Mutational analysis of a nanobody designed against a galactitol transporter subunit

The target was the PTS system galactitol-specific transporter subunit IIB from Bacillota, with the sequence: MKNKVVVATGTSHHKTEFAVDFIKDYCKKRKIDAEVKGVNVYEADFNALDPTVIVLIGPNNIKVNRPVVLGTAFVTKIGMEEVCEKIIGYLTK

The starting nanobody, numbered sequentially along its chain, was: QVQLVESGGGLVQPGGSLRLSCVASGFTFSGNPNIFMGWFRQAPGKEREGLSLIGGDRSGTTSYSDSVKGRFTISRDNAKNTVYLQMNSLKPEDTAVYYCVALDTGLPDDPMYWGQGTQVTVSS

Predicted starting complex, target first:
Amino acid sequence: MKNKVVVATGTSHHKTEFAVDFIKDYCKKRKIDAEVKGVNVYEADFNALDPTVIVLIGPNNIKVNRPVVLGTAFVTKIGMEEVCEKIIGYLTK
Amino acid sequence: QVQLVESGGGLVQPGGSLRLSCVASGFTFSGNPNIFMGWFRQAPGKEREGLSLIGGDRSGTTSYSDSVKGRFTISRDNAKNTVYLQMNSLKPEDTAVYYCVALDTGLPDDPMYWGQGTQVTVSS
């Protein structure tokens, strides 16, 4: 079984790393076993990555057959916990 | 050229209300799902704090920090390219410079644009 969170961004490595680390820590505190990985939204192959959920910080025009959660909270730090609960909702279906 | 112009700040008593406005120019906010507008503040000696965000998507999805949830309401007037922050039940702790912001997640590195700020003072 694979619980994979892919954080797809067009932003700097440091901003992507912040989002990845926050989600990892939140999942750990909730005792959810998940792999969390940052990728470049412009270069990613989402079919090969096969994520359970995509956290998108980038152009809201990607066409994928996977759940997508907007990750703007990780840029602004407004409502990050609410976004993490949405992510966990896809991981626990 | 993106410009954000805040207005509506001032001096208010505890328990009072203020309404901040931010007029945007240089882009159209509504109908763009990659653009978000909102409000940050910075109190003396503290880091900048995000307060609320509203999306340019059709539904206008809103978010709030825990510190203002239930007291502050963000809204927009698409015809005027304007966002508002209605601030109720103001406390001395709300004293800060309030900044309008715009975030464009459609561009690399999610550029964030800032207004010059408007002072809100809640006197005790």

All structures and effects on binding described here were computed predictions rather than measurements.

The first step, N34L+D110N, was predicted to diminish binding. In the binder's CDR1, N34 had rested against target P59 and hydrogen-bonded to the backbone of target N60, whereas leucine, whose side chain cannot make that bond, only grazed them. In CDR3, N110 stayed against target V75 but lost the aspartate's hydrogen bond to target T11, and binder L103 slipped off target T72. Either mutation could have been responsible.

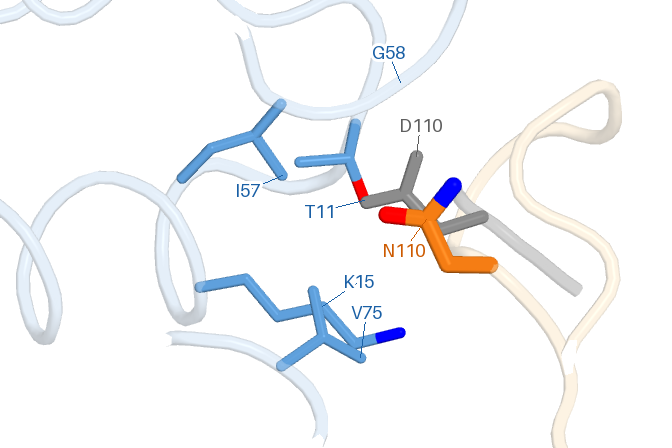
D110N beside target T11, K15 and V75, with the old side chain in gray, the new one in orange and target residues in blue. The close-ups each come from a single predicted structure, whose polar contacts are dashed; the discussion ignores those that don't recur across predictions.

N34Y, also made in the starting design, was predicted to bind far worse. The variant could not be placed reliably on the target, so no new contacts could be compared with those of the asparagine at target P59 and N60, and the cause remained unclear.

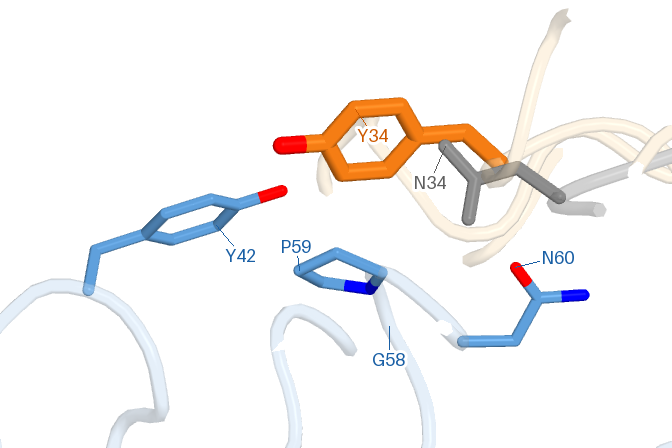
N34Y beside target Y42, P59 and N60.

In CDR3, L103F was predicted to diminish binding sharply. The leucine had lain against T72 and V75 on a target helix, while the variant had no dependable binding mode. A larger, rigid ring may have fitted this surface poorly despite being hydrophobic.

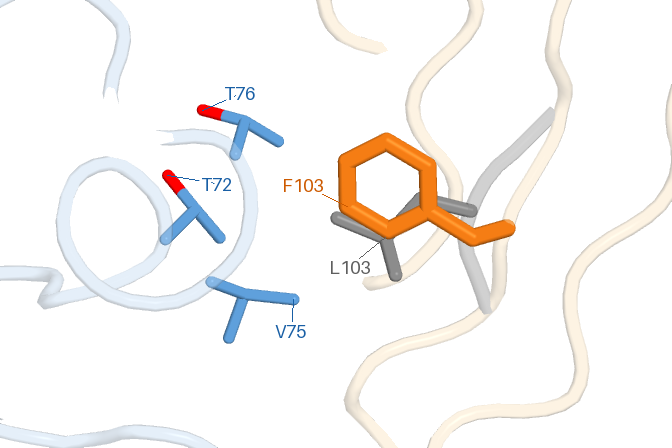
L103F overlaid on the earlier design's pose, with target T72, V75 and T76.

With T105A, the nanobody was predicted to bind worse. Both residues at this CDR3 position only skimmed target G58, P59 and T72, but binder L103 lost its packing against target V75. The effect may have been indirect, with the branched threonine helping to shape the loop.

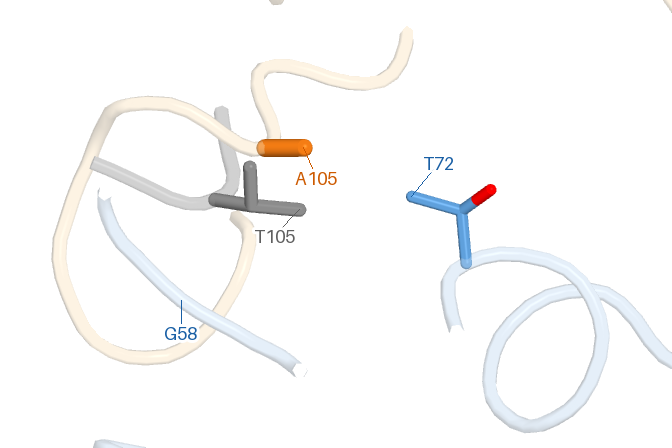
T105A beside target G58 and T72.

A large loss of binding was predicted for F36H+M112N. Binder F36 in CDR1 had covered target T72, and M112 in CDR3 had brushed target V75 and T76. Both mutations made a hydrophobic position more polar, but no trustworthy complex emerged and their effects could not be separated.

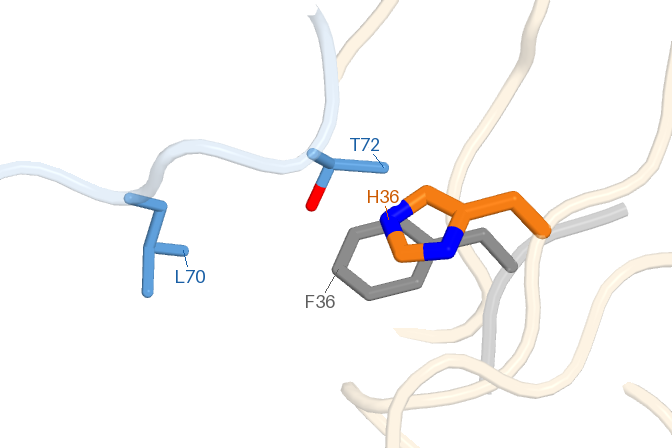
F36H beside target L70 and T72.

The single mutation M112D was predicted to bind much worse, again leaving the nanobody's placement uncertain. Although methionine had made only light contact with target V75 and T76, a carboxylate is costly to shield from water and may have been poorly tolerated beside their methyl groups.

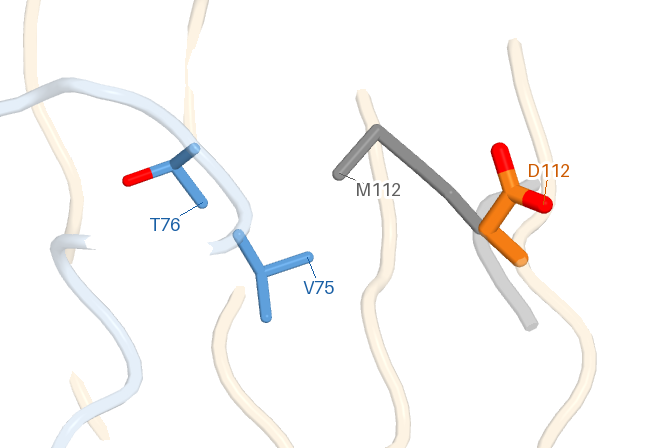
M112D overlaid on the earlier design's pose, with target V75 and T76.

N34L+L103H was predicted to diminish binding greatly. It removed both the amide that bonded to target N60 and the leucine that met target T72 and V75. With no reliable model of the new contacts, the loss could not be assigned to either site, and the starting design remained the current lead.

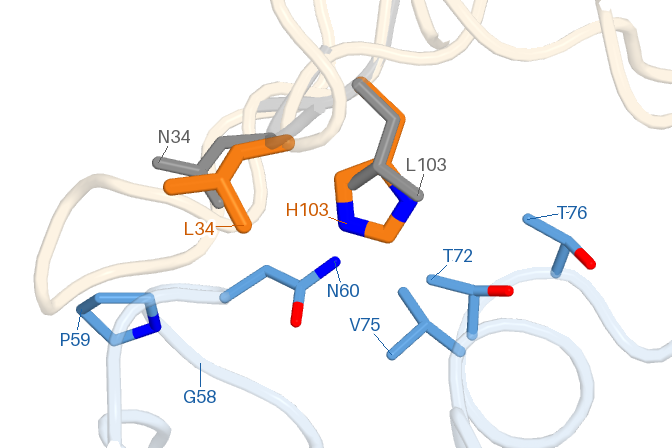
N34L+L103H overlaid on the earlier design's pose, with target P59, N60, T72 and V75.

The next step, L107E+D110L in CDR3, was predicted to boost binding. Binder position 107 had no consistent target contact before or after. Position 110 exchanged its hydrogen bond to target T11 and contact with V75 for packing against target K15 and I57. Elsewhere, binder P33 gained a backbone hydrogen bond to target N60, and binder F36 and P108 met target L70 and T11, respectively, while binder D109 lost its hydrogen bonds to target S12 and K15. Leucine plausibly suited the isoleucine and the hydrocarbon stem of the lysine, although neither mutation was tested alone. Both were carried forward in the current lead.

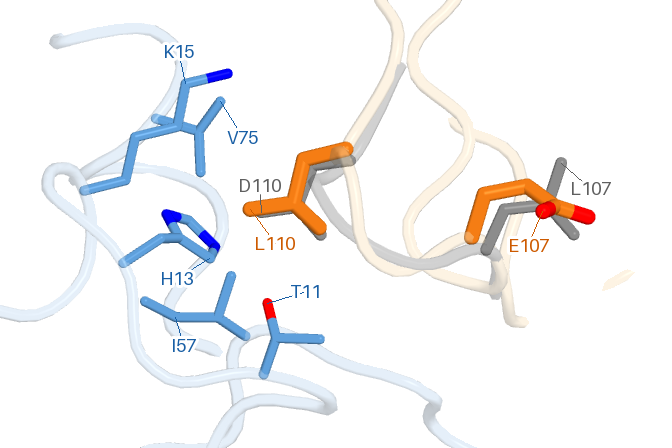
L107E+D110L with target T11, K15, I57 and V75.

On this background, M112F left predicted binding about the same. The ring settled against target V75 and T76, which methionine had only brushed, and binder L53 reached target I78. These gains may have been offset as binder L103 parted from target T72 and binder P108 from target T11. Methionine was retained.

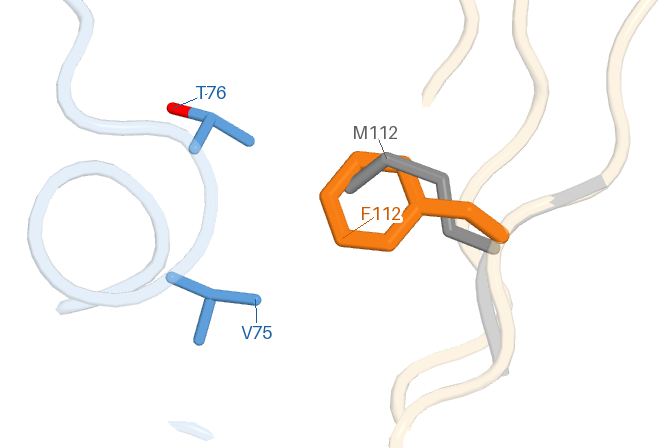
M112F beside target V75 and T76.

L53I+L103W was predicted to bind far worse. Binder L53 in CDR2 had contacted target T76, next to the site occupied by binder L103, and the variant found no convincing orientation. Crowding by tryptophan would agree with the L103F result, but a contribution from L53I could not be excluded.

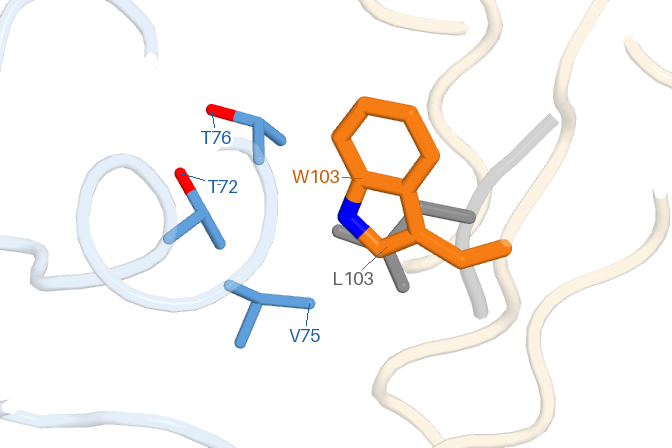
L103W beside target T72, V75 and T76.

The CDR3 mutation D109F was predicted to diminish binding. The aspartate had no persistent target contact in the current lead, while phenylalanine lightly touched target T11 and K15, and binder L53 gained packing against target I78. These contacts did not explain the decline.

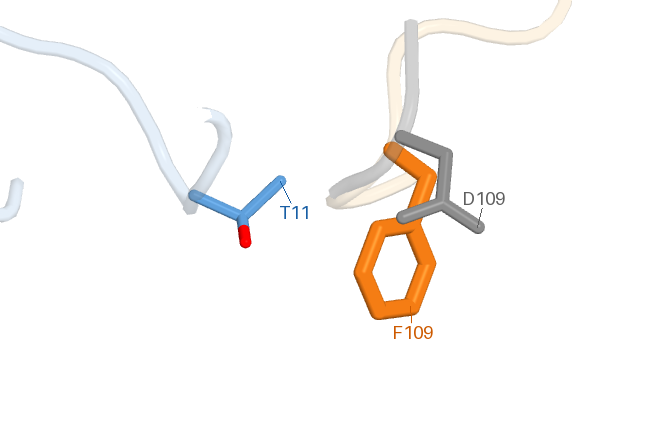
D109F beside target T11.

L110I made little difference to predicted binding and was not adopted. Isoleucine kept the contact with target K15 and traded target I57 for V75. Binder L103 shifted from target T72 to T76, binder F36 left target L70, and the backbone of binder D109 regained its bond to target K15. The site appeared to accept either aliphatic shape.

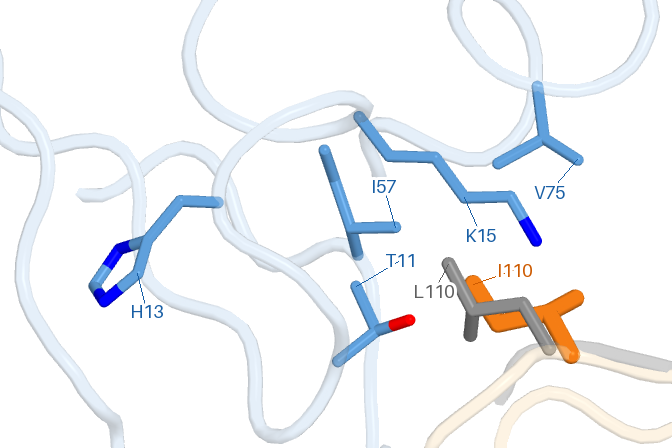
L110I beside target K15, I57 and V75.

T105M was predicted to bind about as well as the current lead, in which the threonine hydrogen-bonded to target N60. Methionine instead lay across target I57, G58 and T72. Binder D109 gained a backbone bond to target K15 and binder L110 met target T11, but binder P33, F36 and L103 lost interactions with target N60, L70 and T72, respectively. The changes seemed to cancel, and the mutation was set aside.

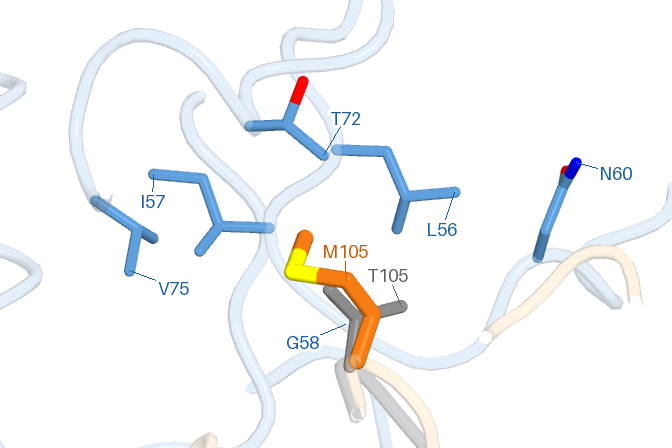
T105M beside target I57, G58, N60 and T72.

N34Y, now in the presence of L107E+D110L, left predicted binding essentially unchanged. Tyrosine replaced the hydrogen bond to the target N60 backbone with packing against N60 and N61. Binder T105 packed against target N60 and bonded to it backbone to backbone, and binder L53 reached target I78. Meanwhile, binder P33 lost its bond to target N60, and binder F36 left target L70 and T72. The mutation was not kept, but the contrast with its earlier result suggested that tolerance in CDR1 depended on the CDR3 sequence.

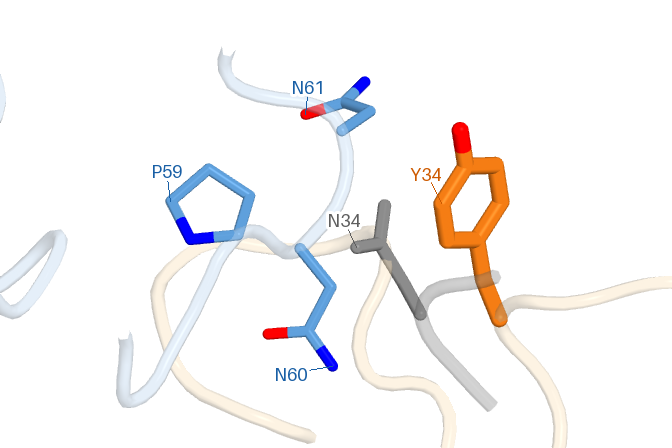
N34Y beside target P59, N60 and N61.

With P108L, the design was predicted to bind worse. Packing at this CDR3 position moved from target T11 to G10, and binder D109 gained a backbone bond to target K15. Proline restricts the backbone, so its removal may have loosened the loop, although the contacts gave no clear answer.

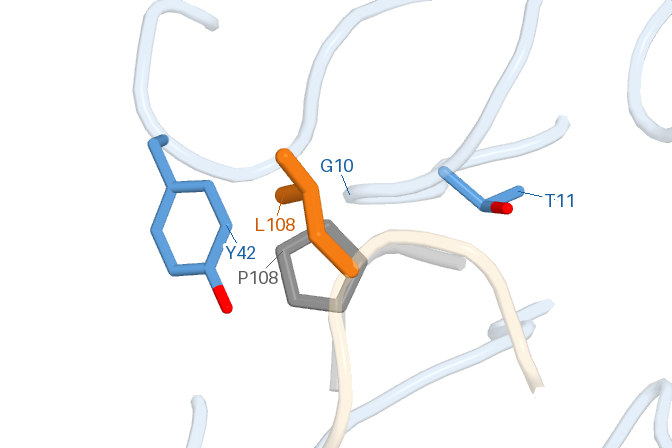
P108L beside target G10, T11 and Y42.

T105V was predicted to boost binding and was incorporated into the current lead. Valine gave up the hydrogen bond to target N60 and nestled against target G58. Binder N34 gained a hydrogen bond to target N61 and binder L110 met target T11, while binder F36, L103 and P108 lost packing against target L70, T72 and T11, respectively. Exchanging a hydroxyl for a methyl preserved the branched shape and probably suited close packing against the glycine.

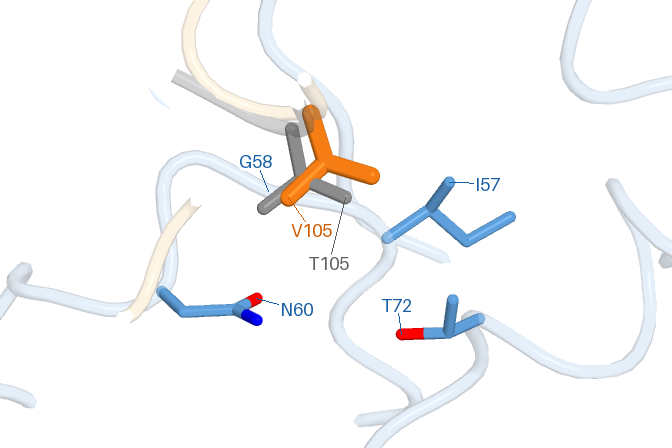
T105V beside target I57, G58, N60 and T72.

D109L had no appreciable effect on predicted binding and was not retained. The aspartate had only grazed target T11 and K15, and leucine found no lasting partner, while binder L110 lost contact with target T11. A hydrophobic side chain apparently had little to engage here.

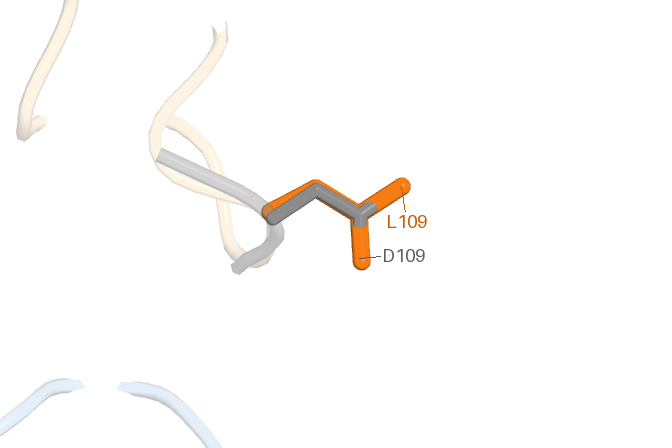
D109L, with no target residue near enough to be drawn.

V105S was predicted to diminish binding severely. Packing against target G58 gave way to a bond between the serine backbone and that of target N60. Binder N34 lost its bond to target N61, binder L103 moved from target V75 to T72, and binder D109 bonded to the target S12 backbone. Together with T105A, this suggested that the position needed bulk for which new hydrogen bonds did not compensate.

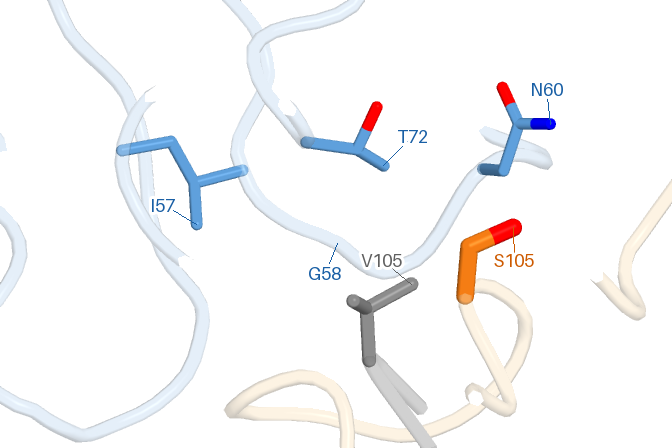
V105S beside target I57, G58, N60 and T72.

The best design overall carried T105V+L107E+D110L and was predicted to bind far better than the start, with moderate confidence in its modelled interface. Its sequence was: QVQLVESGGGLVQPGGSLRLSCVASGFTFSGNPNIFMGWFRQAPGKEREGLSLIGGDRSGTTSYSDSVKGRFTISRDNAKNTVYLQMNSLKPEDTAVYYCVALDVGEPDLPMYWGQGTQVTVSS

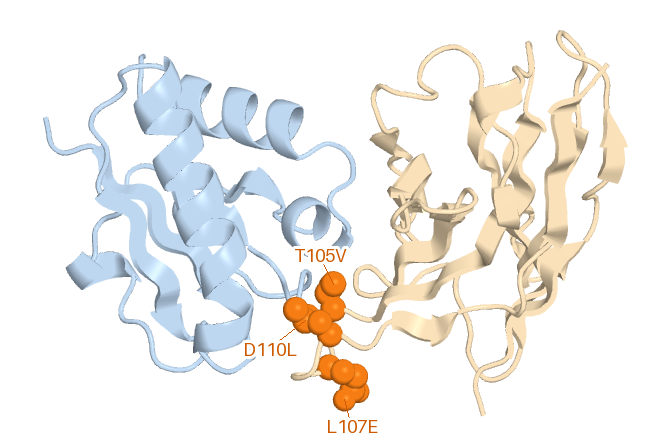
The final complex, with the target in pale blue, the binder in pale orange and the side chains of T105V+L107E+D110L as orange spheres.

Taken together, the predictions favored aliphatic CDR3 side chains of moderate size. In the final model, binder L103 met target V75, V105 met target G58, and L110 met target T11 and V75. Valine was preferred at 105, where methionine only matched threonine, and isoleucine served as well as leucine at 110. CDR1 supplied hydrogen bonds from the P33 backbone to target N60 and from N34 to target N60 and N61, while F36 covered target T72. Binder F40 and L53 packed against target T76, L53 also reached target I78, and binder K69 formed a salt bridge with target E82, although no step isolated these contributions.

The predictions also favored keeping binder P108 and a hydrophobic residue at 112. They argued against aromatic rings at binder positions 103 and 109, small side chains at 105 and aspartate at 112, and they made asparagine the safer choice at 34, where tyrosine was tolerated only after CDR3 had changed.